# Minibinder mutations against peptide deformylase

The target was peptide deformylase from unclassified Elusimicrobiota.

Target sequence: MALIKILKYPDKVLKTPAERIKNINEDLIKLSKDMIETMYFFNGIGLAANQVGILKKMLVMDVKPDGKKSPVVIFNPEIIGFHGAEMFEEGCLSLPGISARVKRPDKVSISGLSPAGKAIEWEFEGMLARVVQHEIDHLNGVVFIDRVNPISKWKLKKEYSKKNNIVL

Starting binder: SLEELVDKLFELMEEDAPEEELLEIFDEIKSQVPKEDAKKIDRIFIDYDNDKEAAKKIKEIVKNN

The predicted pose of the binder on its target:
Amino acid sequence: MALIKILKYPDKVLKTPAERIKNINEDLIKLSKDMIETMYFFNGIGLAANQVGILKKMLVMDVKPDGKKSPVVIFNPEIIGFHGAEMFEEGCLSLPGISARVKRPDKVSISGLSPAGKAIEWEFEGMLARVVQHEIDHLNGVVFIDRVNPISKWKLKKEYSKKNNIVL
Amino acid sequence: SLEELVDKLFELMEEDAPEEELLEIFDEIKSQVPKEDAKKIDRIFIDYDNDKEAAKKIKEIVKNN
């Protein structure tokens, strides 16, 4: 398995919606495994294909609910229901050095496909609900700073630019 | 004046003032312009990373009101 380069904001691929997967093939299965390994290596809890330069609707996540590896892979994930709201501090491997509190539903229902190609309808709560929504945003070309008010986003972009020595 | 509020907003941003203070002034500016112009002002913070350019564009909007 190989580590994949994680794209950094403001790379335009991070702003580009991914395409639905028509056929799950061995290349996509291999990609999901490489994404999981990459996520673990950088101590992340979620990763979307857009972040590794692949515009396919797929994500991986693992919040290690018992302290042990328990990776989840979802192809063509869609939010089909949500409940409640919670503010939680989010960061992103594609925006190193910054974080912000983001309001999101605290429970979500997700449809999609497993790696085996089976239809799934799963309900997530807690950290998994937070992470899966964050990753689905990536698949729609949305990063977490897009979810805060314009003044907060401005301050975050200045902080990000300074910490990463880039001109936005 | 509205232009003075814009200048104050960006001055306080340069001084790294608390977000709550910045939002009060930002909301005051938006309350004094038509809804369409308030949306354009929000968009400027998305589209322009340079403070001087953003301030100039916002002043152009508020001058027309």
């Amino acid at each position: 398995m190989a580590l994949i380069k994680i794209l950094k904001y403001p790379d335009k691929v991070l702003k580009t919606p991914a395409e639905r997967i028509k056929n799950i093939n061995e290349d996509l299965i291999k990609l999901s495994k490489d994404m999981i390994e990459t996520m673990y290596f950088f101590n992340g809890i979620g990763l979307a294909a857009n972040q590794v330069g692949i515009l396919k609707k797929m994500l991986v996540m693992d919040v290690k609910p018992d302290g042990k590896k328990s990776p989840v892979v979802i192809f063509n994930p869609e939010i089909i229901g949500f409940h409640g709201a919670e503010m939680f501090e989010e960061g992103c491997l594609s925006l190193p050095g910054i974080s912000a509190r983001v309001k999101r539903p605290d429970k979500v229902s997700i449809s999609g496909l497993s790696p085996a190609g089976k239809a799934i309808e799963w309900e997530f709560e807690g950290m998994l609900a937070r992470v899966v929504q964050h990753e689905i945003d990536h698949l729609n070309g949305v990063v977490f700073i897009d979810r805060v008010n314009p003044i907060s986003k401005w301050k975050l972009k200045k902080e990000y630019s300074k910490k990463n020595n880039i001109v936005l | 004046s509205l232009e003075e509020l814009v200048d104050k907003l960006f001055e306080l941003m340069e001084e790294d003032a608390p977000e709550e203070e910045l939002l009060e002034i930002f909301d005051e500016i938006k309350s004094q312009v038509p809804k369409e112009d308030a949306k354009k002002i929000d968009r400027i913070f998305i589209d322009y990373d340079n403070d001087k350019e953003a301030a100039k564009k916002i002043k152009e909007i508020v001058k027309n009101n």

All structures and binding effects described here were predicted by computation, not measured.

1. The first candidate carried D42->V and D51->F. Binder D42, in helix 3, lay against target P150, while loop residue D51 hydrogen-bonded to target W154 and formed a salt bridge with K158. Predicted binding was weaker, and the starting design remained the parent sequence. No reliable pose emerged, though phenylalanine could not have reproduced either polar bond.

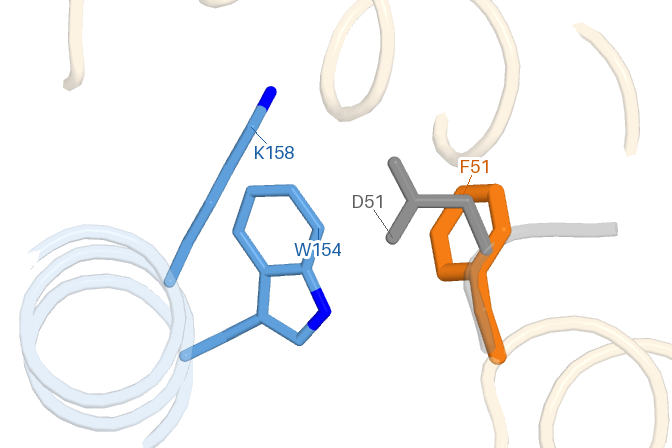
D51->F beside target W154 and K158, with the old side chain gray, the new one orange and target residues blue. Only one of the repeated predictions is pictured each time, with dashes for its possible hydrogen bonds; the text follows the consensus of the predictions, so the two can differ.

2. I46->M came with N50->F. I46, in helix 3, grazed target K153, and loop residue N50 grazed target W154. Predicted binding was essentially unchanged, so neither mutation was kept. M46 reached target D146, P150 and K153, but F50 found no lasting partner and binder D51 lost its hold on W154. Gains and losses may have cancelled.

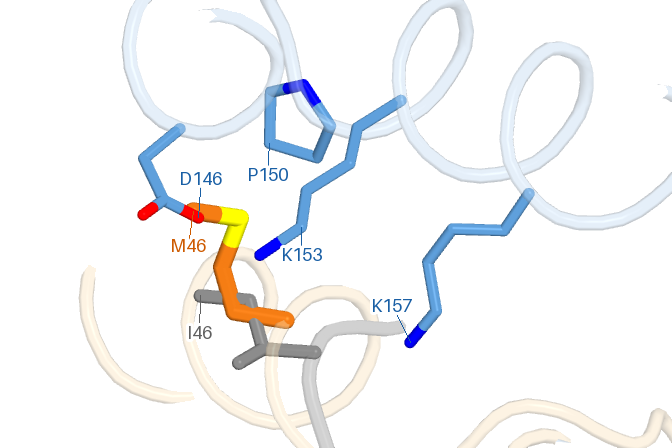
I46->M with target D146, P150, K153 and K157.

3. E19->D shortened a helix 2 residue that hydrogen-bonded to target S152, and A54->G removed a helix 4 methyl group touching target W154. The candidate was predicted to bind much worse, and its placement was uncertain. Aspartate may have fallen short of S152, or glycine may have loosened the helix.

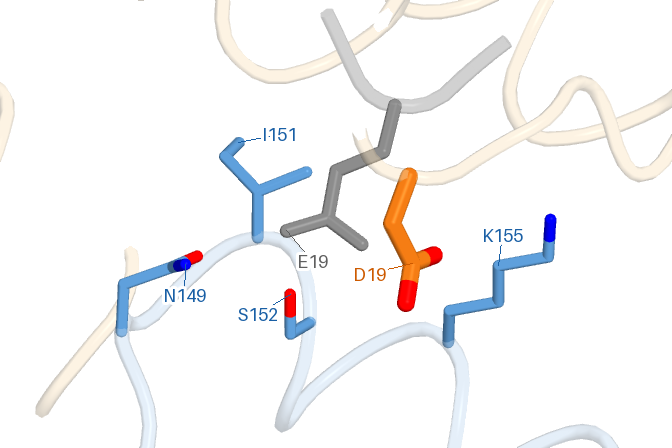
E19->D with target N149, I151, S152 and K155.

4. D42->S and F45->V both lay in helix 3. D42 touched target P150, and F45 covered P150, I151 and W154. Predicted binding was much stronger, and this became the parent sequence. S42 still met P150, whereas V45 only brushed its three target neighbours. Binder I46 now rested against target P150 and K153, and L23 reached target N149, although D49 lost its salt bridge to target K157 and D51 left W154. Removing a bulky ring and a charge beside proline perhaps let the helix seat better, but their effects were not separated.

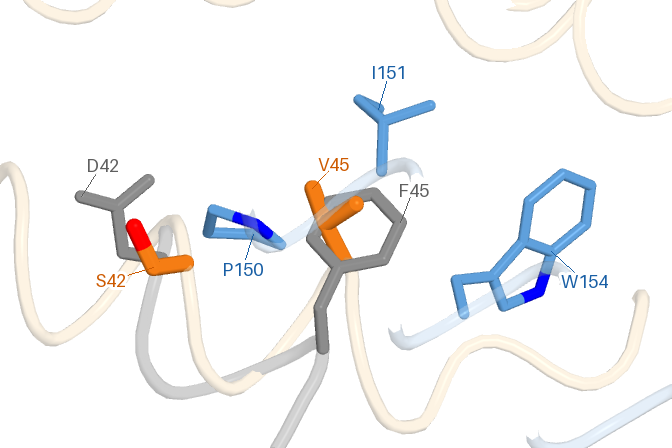
F45->V and D42->S with target P150, I151 and W154.

5. D49->N and D51->L changed two loop aspartates that now had no persistent target contact. This candidate was predicted to bind far worse and was dropped. N49 grazed target L168, and I46 gained a backbone hydrogen bond to target K157. L51 settled against target W154, while binder Y48 lost both its packing and its backbone hydrogen bond there, suggesting that leucine displaced a better partner.

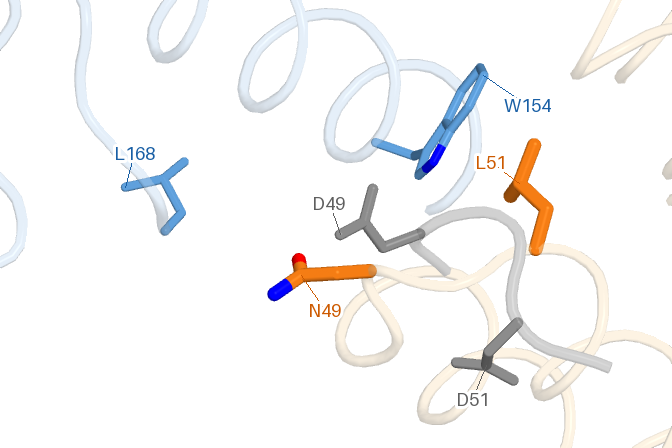
D51->L and D49->N with target W154 and L168.

6. I46->G was paired with N50->D. I46 lay against target P150, K153 and K157, while N50 had no lasting contact. Predicted binding became much weaker. G46 offered only a backbone hydrogen bond to K157, and D50 stayed unengaged. Binder D47 moved its salt bridge from K157 to K153, and L23 and S42 lost target contacts. Without isoleucine's nonpolar bulk, the helix probably shifted.

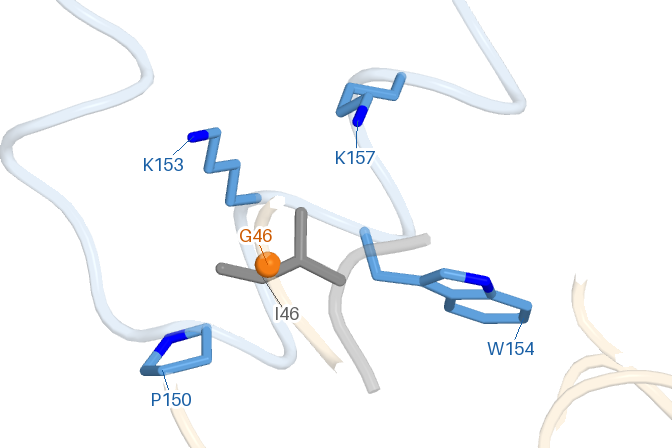
I46->G with target P150, K153, W154 and K157.

7. D16->R and E19->Y replaced two acids. Loop residue D16 formed a salt bridge with target K155, and E19 touched that lysine while hydrogen-bonding to target S152. Much weaker binding was predicted, without a dependable pose. Arginine would have put like charges together, and tyrosine may have fitted poorly beside S152.

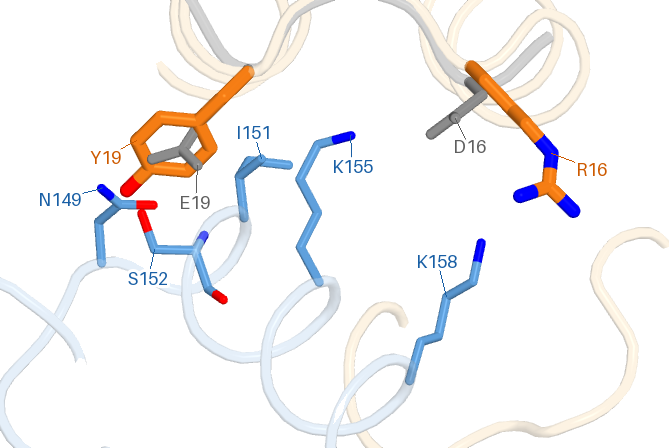
E19->Y and D16->R overlaid on the parent's pose, with target N149, I151, S152, K155 and K158.

8. L9->I accompanied I46->M. L9, in helix 1, only skimmed target I151, while I46 met target P150, K153 and K157. The pair was predicted to bind far worse. I9 still skimmed I151, and M46 kept P150 and K153 but lost K157. Methionine had been tolerated in candidate 2, so it may have suited the new parent sequence less well, or the β-branched I9 may have disturbed its helix.

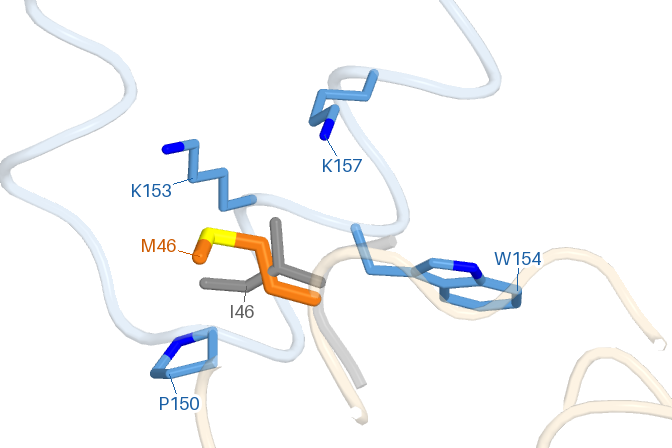
I46->M with target P150, K153, W154 and K157.

9. L22->F and F26->V redistributed bulk along helix 2, where L22 touched target I151 and F26 covered P150 and I151. Predicted binding was far weaker, and the binder could not be placed with confidence. A ring at 22 might have crowded I151, while valine at 26 might have left a gap.

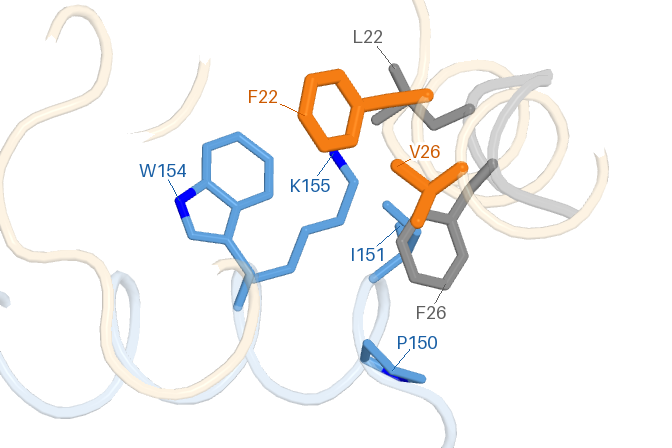
L22->F and F26->V overlaid on the parent's pose, with target P150, I151, W154 and K155.

10. V45->L and I46->Q altered neighbours in helix 3. V45 lightly touched target P150, I151 and W154, and I46 leaned on P150, K153 and K157. The prediction was for much weaker binding, with no trustworthy pose. Leucine possibly restored unwelcome bulk, and polar glutamine was probably a poor match for the proline ring and lysine carbon chains.

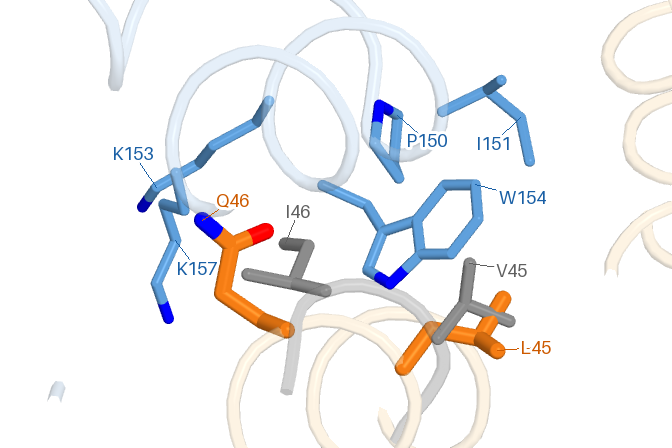
I46->Q and V45->L overlaid on the parent's pose, with target P150, I151, K153, W154 and K157.

11. D16->K came with D47->S. D16 formed a salt bridge with target K155, and D47, in helix 3, formed one with target K157. The candidate was predicted to bind much worse, and its pose was unresolved. Neither replacement could pair with a positive charge, so, as in candidate 7, losing acids opposite lysines was a likely cause.

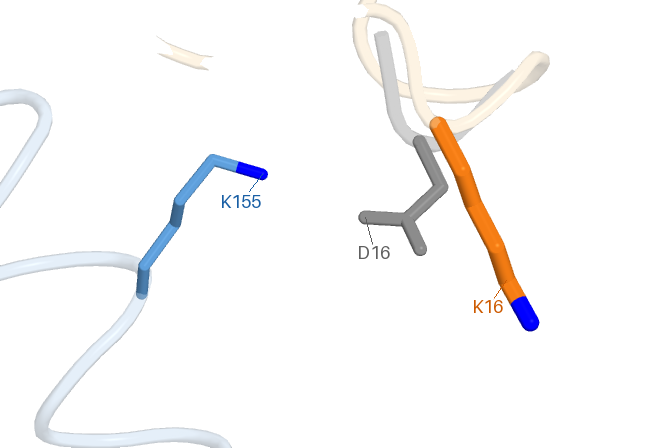
D16->K overlaid on the parent's pose, with target K155.

12. I46->A and Y48->A trimmed two side chains. I46 contacted target P150, K153 and K157, while loop residue Y48 lay against target W154 and bonded to it through the backbone. Predicted binding was far weaker, and no convincing pose was found. Two methyl groups presumably could not replace so much packing surface.

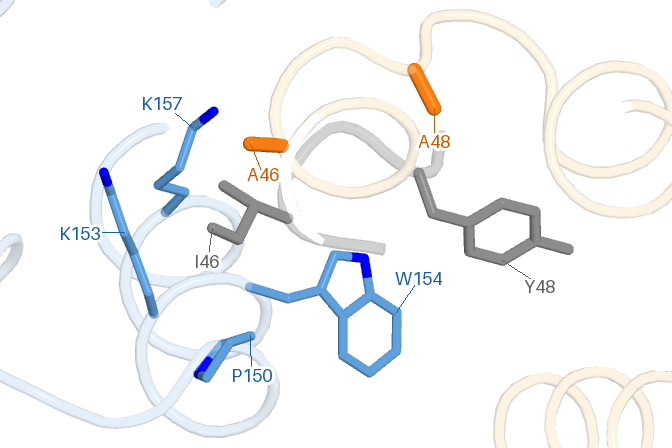
I46->A and Y48->A overlaid on the parent's pose, with target P150, K153, W154 and K157.

13. P34->R and D49->N changed two loop residues, neither in sustained contact with the target. This candidate was predicted to bind better and became the parent sequence, keeping S42 and V45. Neither R34 nor N49 made a lasting contact, so contacts did not explain the gain. The presence of N49 here did point toward L51 as the problem in candidate 5.

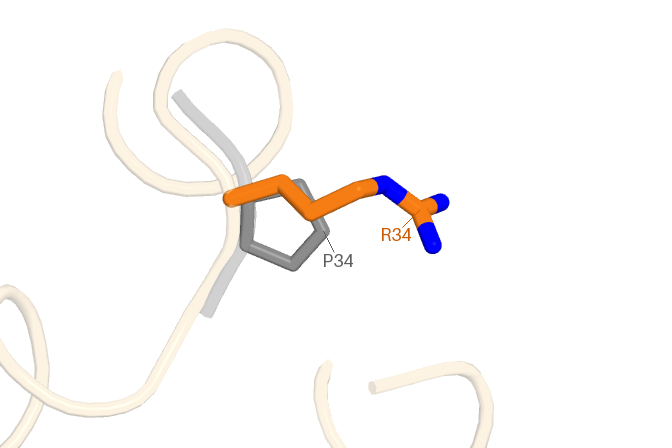
P34->R, with no target residue near enough to be drawn.

14. F26->H was combined with D51->L. F26 covered target P150 and I151, and D51 had no regular partner. Predicted binding was much weaker. H26 retained both contacts, though with a more polar ring. As in candidate 5, L51 met target W154, binder Y48 lost its packing and hydrogen bond there, and I46 bonded to target K157 through the backbone. The repeat supported the inference that L51 competed with Y48.

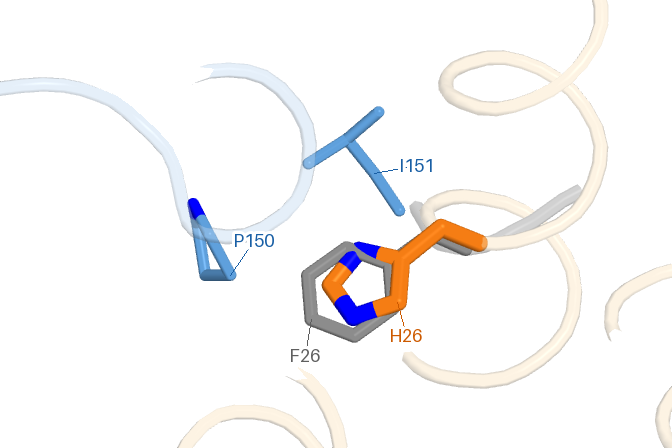
F26->H with target P150 and I151.

15. F26->H was next joined by I46->G. Both original residues touched target P150, with F26 also reaching I151 and I46 reaching K153 and K157. The candidate was predicted to bind worse. H26 kept its contacts, but G46 merely grazed the target. Binder D16 lost its salt bridge to target K155 and Y48 its hydrogen bond to W154. New contacts, including a salt bridge from D47 to target K153, apparently did not compensate.

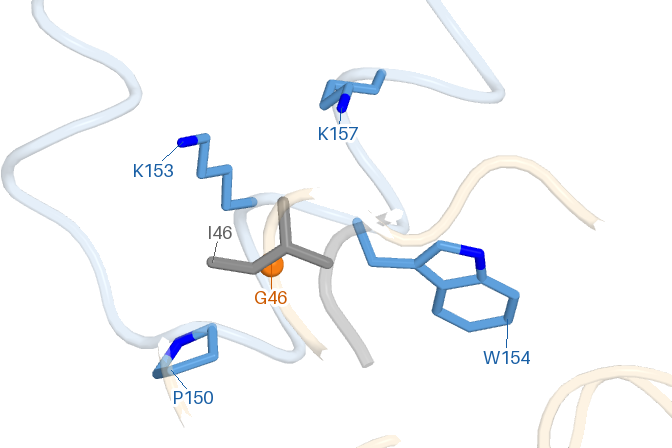
I46->G with target P150, K153, W154 and K157.

16. L22->A and I46->G reduced side chains in helices 2 and 3. L22 touched target I151, and I46 touched P150, K153 and K157. Far weaker binding was predicted, and the pose was uncertain. Stripping nonpolar surface from both helices probably left too little to grip the target.

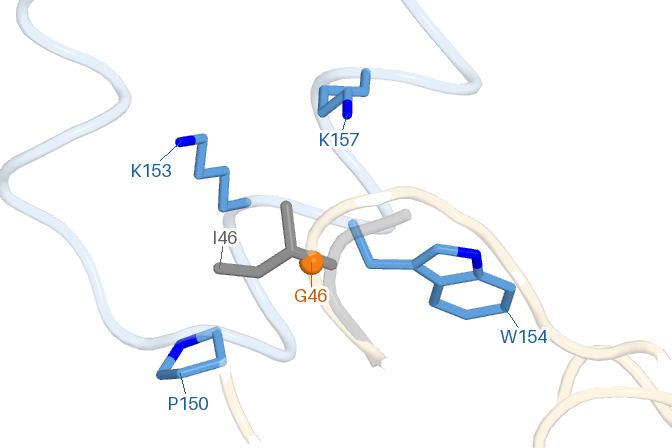
I46->G overlaid on the parent's pose, with target P150, K153, W154 and K157.

Candidate 13 was the best overall, carrying P34->R, D42->S, F45->V and D49->N. It was predicted to bind far better than the starting design, with a confidently modelled interface.

Final binder: SLEELVDKLFELMEEDAPEEELLEIFDEIKSQVRKEDAKKISRIVIDYNNDKEAAKKIKEIVKNN

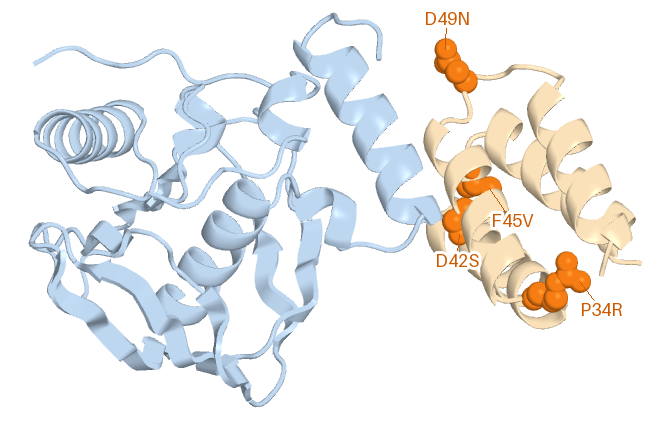
The final complex, with the target pale blue, the binder pale orange and side chains differing from the start as orange spheres.

The predictions favored a binder that wrapped target residues 149–158, a mostly helical stretch, with nonpolar packing and flanking acids. L22, L23 and F26 covered target I151, M13 and Y48 met W154, and I46 spanned P150, K153 and K157. Acidic D16 paired with target K155 and K158, and D47 with K157, while E19 hydrogen-bonded to S152. Backbone bonds from A17 to target K155 and from Y48 to W154 completed the interface.

Near target P150, the predictions preferred small side chains at binder positions 42 and 45 alongside isoleucine at 46. They disfavored candidates with a positive charge at 16, a replacement for E19, less hydrophobic bulk at 22, 26, 46 or 48, or a large nonpolar residue at 51. Because every candidate carried two mutations, these preferences for individual positions remained inferences.